The target is an alkyl sulfatase C-terminal domain-containing protein from Kocuria turfanensis, possibly a single domain of it: MLAQLTPDQLFDALAVRVDGPRCWHEHLVLELDLTDTGARYRLELRNGVLTHTVAAPGARADAVLHLPAAALPRIAGTVADPAALTAAGVVVDGDVGAVGRLLAALEAPDPGFAIVTP

The starting binder is a 122-residue nanobody (VHH): QVQLVESGGGLVQAGGSLRLSCAASGSNFRINAMGWYRQAPGKQRELVAVIYFGVYPKYADSVEGRSTISSDNAKNTVYLQLSSLKPEDTAVYYCNAVAQSLRTRSGPYEYWGQGTQVTVSS

Predicted starting complex, target first:
Amino acid sequence: MLAQLTPDQLFDALAVRVDGPRCWHEHLVLELDLTDTGARYRLELRNGVLTHTVAAPGARADAVLHLPAAALPRIAGTVADPAALTAAGVVVDGDVGAVGRLLAALEAPDPGFAIVTP
Amino acid sequence: QVQLVESGGGLVQAGGSLRLSCAASGSNFRINAMGWYRQAPGKQRELVAVIYFGVYPKYADSVEGRSTISSDNAKNTVYLQLSSLKPEDTAVYYCNAVAQSLRTRSGPYEYWGQGTQVTVSS
Repeated sequence: MLAQLTPDQLFDALAVRVDGPRCWHEHLVLELDLTDTGARYRLELRNGVLTHTVAAPGARADAVLHLPAAALPRIAGTVADPAALTAAGVVVDGDVGAVGRLLAALEAPDPGFAIVTP
Repeated sequence: QVQLVESGGGLVQAGGSLRLSCAASGSNFRINAMGWYRQAPGKQRELVAVIYFGVYPKYADSVEGRSTISSDNAKNTVYLQLSSLKPEDTAVYYCNAVAQSLRTRSGPYEYWGQGTQVTVSS
């Protein structure tokens, strides 16, 4: 289903999924470089709202994701399978944690009992 | 190259708990995902839990509610806490990582540990 959407339609669908109250304080900018088409998009999460535009030359981003256009539906739909990340060829430059925080804003994260013991 | 070393496996009574650790070592790499798969005798390897980009966890239905994956990103180490263990959890548990090379600017590549045996007795 998601594989039939254009990038703009996928980003609009993602925007609907944002849980504004959970991420109201987040300000994240991701740039997506579609390596097979040459298109570049800027995704900004701010004030609980996700927006997108064509990326401006030289604009700042917290992270840049390099991926083929075909990989967008896998990332937009579900990030459940590490093999899908490998197959998609997604390369991340910059703050990888920003990518994780955007994903968390789209879906509730599991409760954090992250007890780190040596 | 990235090397993955698992620890924490062993024999445990049903209803018990176990904590698995996996440390990734190497130079000039960035981890996009780390997690755990398991393979019981005669079965296909299946996802148990993964943490994406050091922040976003995901769990298989079979361990949802009884497991917690966490990371120490400074040490490139992930931990899987399993509780309420059942005989069905008996398997070899493999650490998995998807990482990209910063030196050659290539990848991402998938890496596997050697596995650690978890045996749950009834």

The site is largely nonpolar. It comprises helical surfaces around target P82–T86 and V96–A104, a strand at V91–D93, and loops bearing A80 and E107. The nanobody meets the helices mainly through CDR2, while CDR1 and CDR3 reach the strand. Numbering is sequential along each chain and follows no antibody scheme.

Each mutant is made from, and compared with, the best design so far, called the parent. All structures, and all gains or losses in binding, are computed rather than measured.

## Mutant 1: F53I

If the binder is edited by F53I, it is predicted to bind the target less strongly. In the parent, CDR2 residue F53 lies against target V96, V99, G100 and L103, whereas the mutant cannot be placed reliably. Isoleucine is also hydrophobic, but its shorter, branched shape probably covers this patch less well than a flat ring.

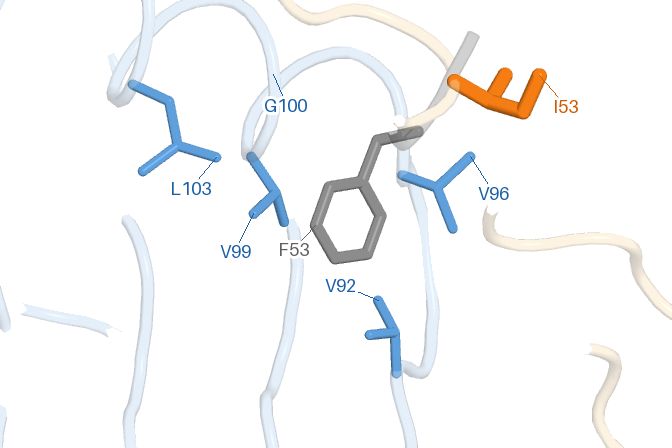
F53I overlaid on the parent's pose near target V96, V99 and L103, with the old side chain gray, the new one orange and target residues blue. The close-ups each come from a single predicted structure, whose polar contacts are dashed; the discussion ignores those that don't recur across predictions.

## Mutant 2: V50L+Y59S

Predicted engagement of the target by the V50L+Y59S mutant wanes. Binder V50, in CDR2, rests on target P82, while binder Y59 has no consistent partner. No dependable complex emerges. Leucine may crowd the proline, although the loss of tyrosine could also contribute.

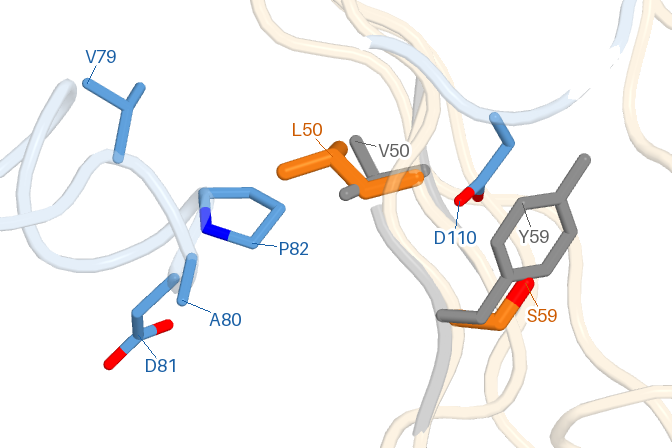
V50L+Y59S overlaid on the parent's pose, with target A80, P82 and D110.

## Mutant 3: Y56N

Y56N weakens predicted binding. The parent's CDR2 tyrosine leans on target L103 and hydrogen-bonds to target E107. The mutant's position is uncertain, but asparagine is probably too short and polar to serve both partners.

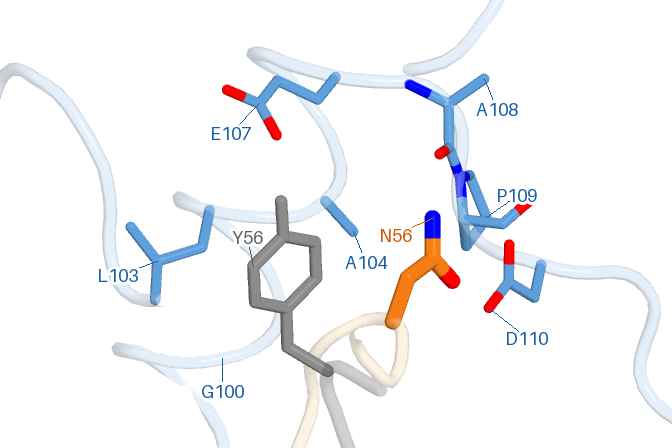
Y56N overlaid on the parent's pose, near target L103 and E107.

## Mutant 4: K58M+Y59K

With K58M+Y59K, the binder is expected to bind less strongly. Binder K58 lies against target A80, and neighboring Y59 makes no lasting contact. Moving the positive charge along CDR2 may misplace it relative to the target's acidic residues, but without a reliable pose the cause stays open.

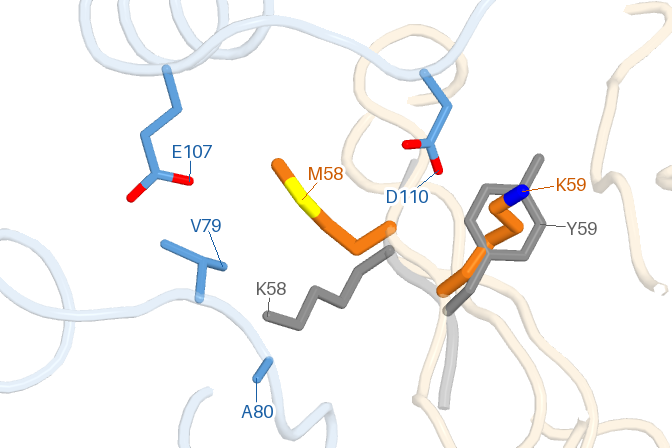
K58M+Y59K overlaid on the parent's pose, with target A80, E107 and D110.

## Mutant 5: V50Y

Modelled engagement declines with V50Y. The compact valine that touches target P82 becomes a large aromatic residue, and no well-defined complex results. This single swap suggests that there is little spare room beside the proline.

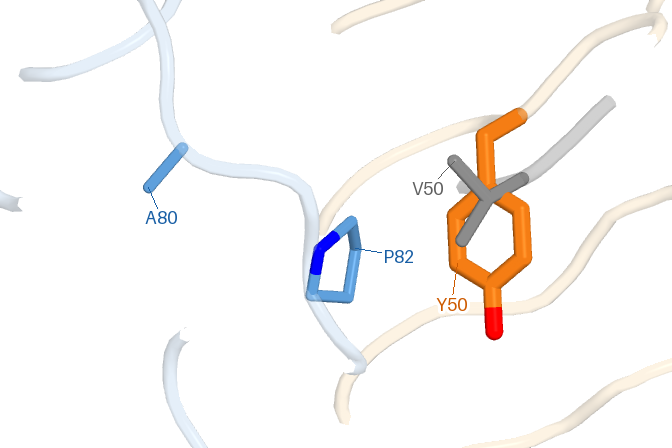
V50Y with target A80 and P82.

## Mutant 6: V50I+V98G

V50I+V98G lowers predicted affinity. In the parent, V50 in CDR2 and V98 in CDR3 both contact target P82. Enlarging one and removing the other's side chain plausibly spoils their fit around the proline ring, though the mutant's placement is unresolved and either swap could be responsible.

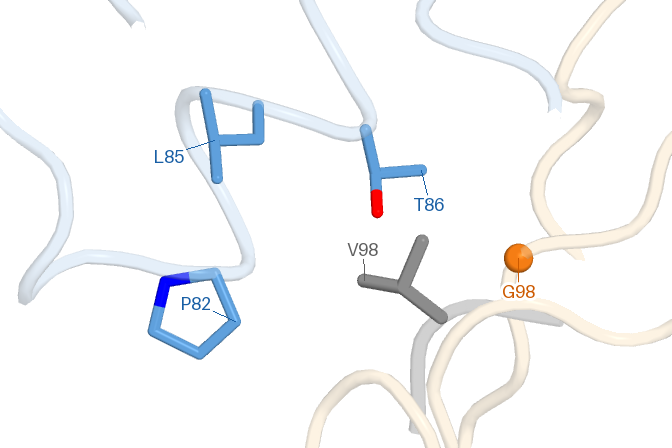
V98G with target P82, L85 and T86.

## Mutant 7: F53G

A binder carrying F53G is predicted to hold the target less firmly, and it adopts no convincing pose. Glycine leaves nothing to cover target V96, V99 and L103, and may also loosen CDR2. Together with F53I, this points to a need for the ring's size and shape.

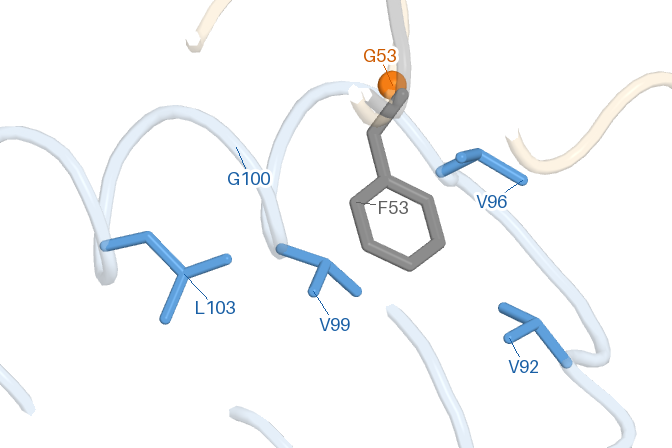
F53G with target V96, V99, G100 and L103.

## Mutant 8: A33L+Y52E

Computed engagement falls for A33L+Y52E. Binder A33, in CDR1, only grazes target L85. Binder Y52, in CDR2, contacts target A80 and L85 and hydrogen-bonds to the backbone of A80 and D81. The mutant cannot be positioned with confidence. Glutamate would bring charge to a nonpolar surface near an aspartate, and leucine may add crowding.

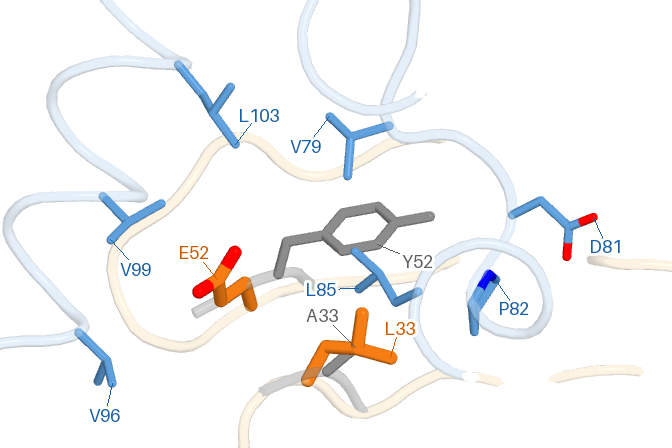
A33L+Y52E overlaid on the parent's pose, with target D81, P82 and L85.

## Mutant 9: G54E+V55T

G54E+V55T greatly improves predicted binding, and this mutant becomes the parent. In CDR2, V55 merely touches target G100. T55 fits against target G97, G100 and R101 and hydrogen-bonds to the backbone of G97 and R101. Threonine resembles valine in shape but adds a hydroxyl, which seems well suited to a helix whose glycines leave the backbone accessible.

Binder G54 has no regular contact, whereas E54 reaches target V96, despite a like charge nearby at target D95. Elsewhere, binder F53 gains target L85 and binder Y52 loses its contacts with target A80. The gain cannot be apportioned between the swaps.

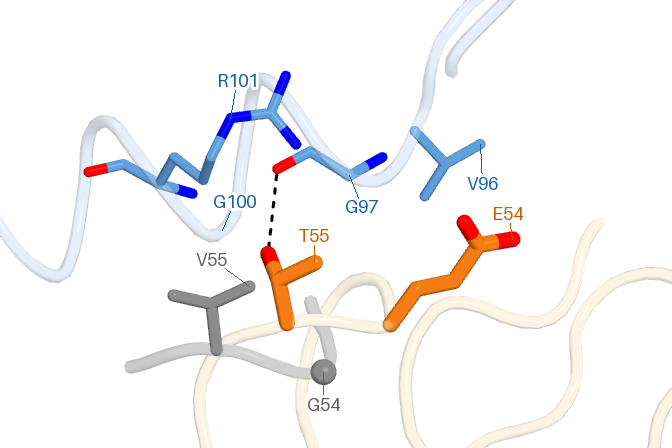
G54E+V55T with target V96, G97, G100 and R101.

## Mutant 10: Y52V+Y56D

If edited by Y52V+Y56D, the binder is expected to bind far less strongly. In the model of the new parent, binder Y52 contacts target P82, A83 and T86, while binder Y56 spans target P82, G100, L103, A104 and E107. No trustworthy pose remains. Both replacements offer less surface, and aspartate may be repelled by E107.

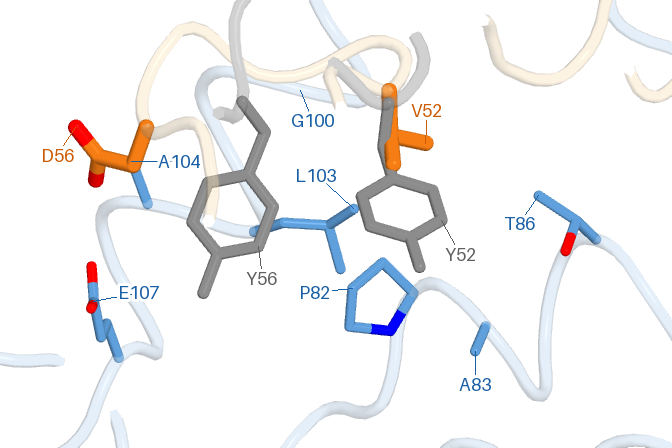
Y52V+Y56D overlaid on the parent's pose, with target P82, T86, L103 and E107.

## Mutant 11: A33R+Y52V

Predicted engagement drops sharply with A33R+Y52V, and the binder's placement becomes uncertain. Binder A33 only brushes target T86, and a long, charged arginine may be hard to accommodate there. Valine may fall short of the target P82–T86 surface that Y52 covers, but Y52V is never tested alone.

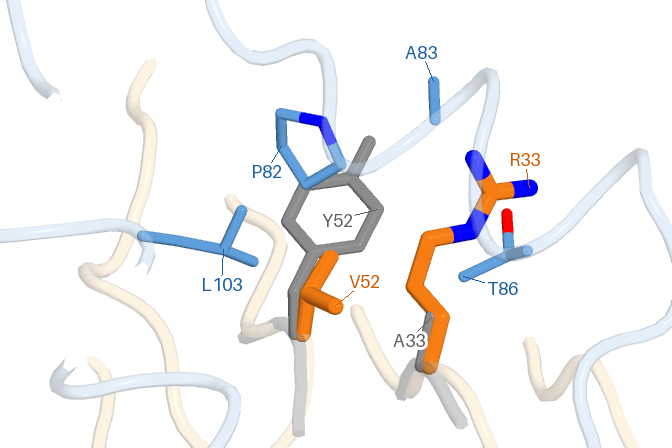
A33R+Y52V overlaid on the parent's pose, with target P82, A83 and T86.

## Mutant 12: F53W+Y56M

F53W+Y56M greatly weakens predicted binding. The parent's F53 nestles among target L85, T86, V92, V96, V99 and L103, and its Y56 covers the adjacent surface out to target E107. The mutant yields no reliable complex. Tryptophan may overfill the hollow, while methionine lacks tyrosine's ring and hydroxyl.

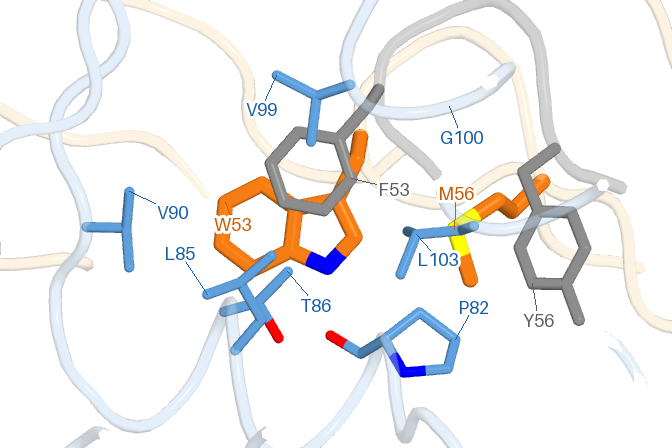
F53W+Y56M overlaid on the parent's pose, with target L85, V99 and L103.

## Mutant 13: T55R

With T55R, the binder is predicted to bind much less strongly. Arginine still touches target G100 and R101, but it loses the contact with G97 and threonine's hydrogen bonds to the backbone. Binder Y56 also loses target G100. This single swap supports the inference that a small hydroxyl-bearing residue suits the helix better than a long cation.

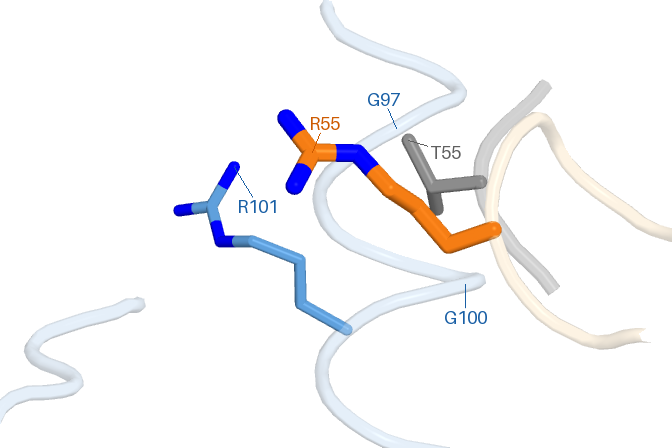
T55R with target G97, G100 and R101.

## Mutant 14: E54W

Modelled engagement by the E54W mutant wanes. Tryptophan keeps the contact with target V96 and removes the like-charge pairing with target D95, so the contacts do not explain the decline. Its bulk may be awkward in this CDR2 turn.

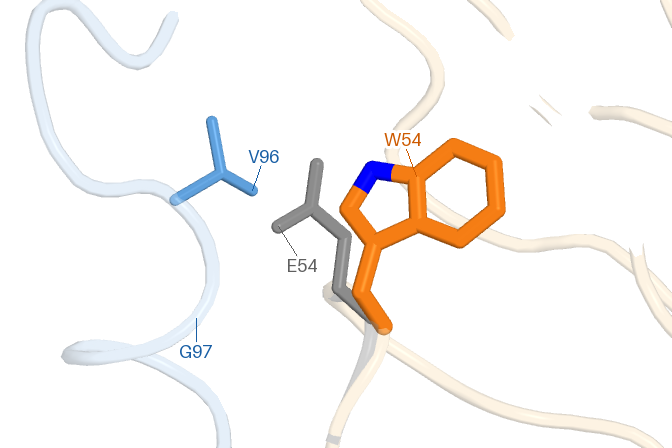
E54W with target V96 and G97.

## Mutant 15: R30H+Q100W

R30H+Q100W reduces predicted affinity. In CDR1, H30 retains arginine's hydrogen bond to the backbone of target V92 and adds contact with V91 and V92. In CDR3, W100 keeps glutamine's contact with target V91 and also reaches G89. However, the binder shifts and its F53 loses target L85, so the added contacts along the strand may come at the expense of the central fit.

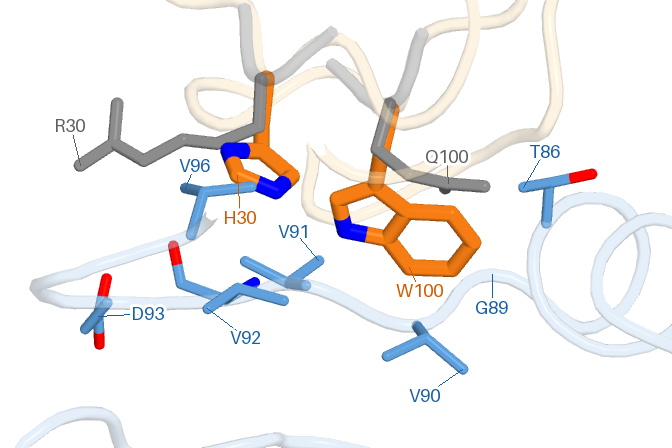
R30H+Q100W with target G89, V91 and V92.

## Mutant 16: N32T+F53M

A binder with N32T+F53M is expected to bind far less strongly. In the parent, CDR1 residue N32 hydrogen-bonds to the backbone of target V90, and F53 occupies the hydrophobic hollow. The mutant has no clear pose. Flexible methionine may be a poor substitute for the ring, in keeping with the earlier F53 swaps, but threonine's share is unknown.

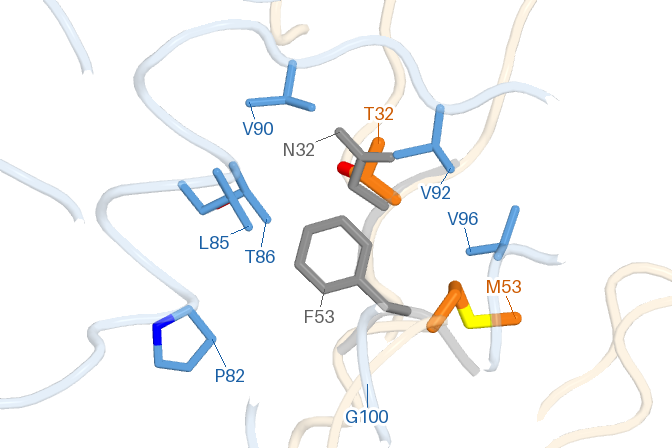
N32T+F53M overlaid on the parent's pose, with target L85, V90, V92 and V96.

## Mutant 17: N32L

Predicted engagement intensifies with N32L, which is carried into the parent. Leucine gives up asparagine's hydrogen bond to the backbone of target V90 and instead rests on target V92. Binder P108, in CDR3, also gains contact with V90. Covering nonpolar surface here appears to be worth more than the hydrogen bond.

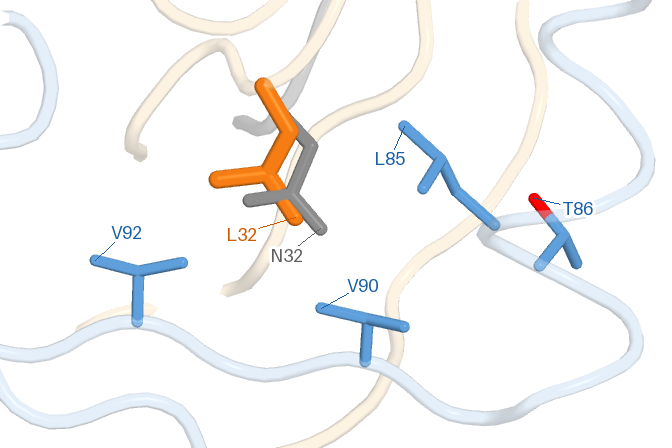
N32L with target L85, V90 and V92.

## Mutant 18: Y52M+Y109Q

Y52M+Y109Q improves predicted binding, and both swaps are kept. In this parent, binder Y52 hydrogen-bonds to the backbone of target V79 and D81 and contacts those residues, P82 and L85. M52 retains only P82 and L85. Binder position 109, in CDR3, skims target T86 both before and after.

Elsewhere, binder L47 and K58 gain target A80, and K58 hydrogen-bonds to the backbone of target T78. Binder Y37 loses target P82, and binder E110 loses target A83. Methionine, long and flexible, may preserve the nonpolar contact while letting the loop settle closer, although neither swap is isolated.

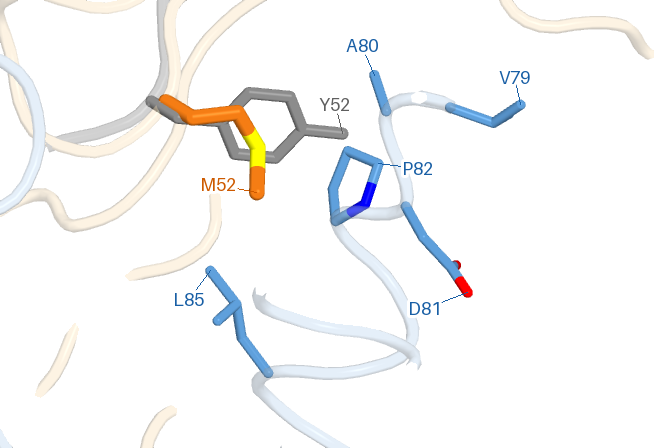
Y52M with target V79, D81, P82 and L85.

## The resulting design

The best design overall is mutant 18, which carries N32L+Y52M+G54E+V55T+Y109Q. It is predicted to bind far more strongly than the starting nanobody, with a confidently modelled interface.

Its sequence is: QVQLVESGGGLVQAGGSLRLSCAASGSNFRILAMGWYRQAPGKQRELVAVIMFETYPKYADSVEGRSTISSDNAKNTVYLQLSSLKPEDTAVYYCNAVAQSLRTRSGPQEYWGQGTQVTVSS

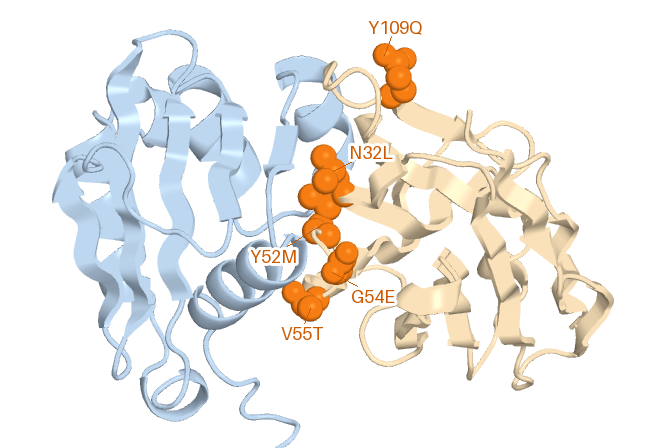
The final complex, with the target pale blue, the binder pale orange and side chains that differ from the start as orange spheres.

## What the target wants

The predictions favor an interface built around CDR2. Binder position 53 prefers phenylalanine, which in the final model meets target I75, L85, V96, V99 and L103. Position 55 favors a small hydroxyl-bearing residue, threonine, for the backbone at target G97 and R101. Position 56 suits tyrosine, whose ring covers target L103 while its hydroxyl can reach E107. Glutamate at 54 is preferred to tryptophan despite nearby target D95.

Around this core, the models favor aliphatic side chains: leucine at 32 against target V92 and V96, compact valines at 50 and 98 beside target P82, and methionine at 52, supported only jointly with Y109Q. Polar contacts line the rim. Binder R30 and Q100 hydrogen-bond to the backbone of target V92, and binder K58 and R105 form salt bridges with target E107 and D93, respectively.

The predictions argue against replacing F53, putting a short polar residue at 56, or adding bulk at 50, 54 or 55. Paired swaps also caution against large residues at 33, valine or glutamate at 52, and extra contacts along the strand that displace the central phenylalanine.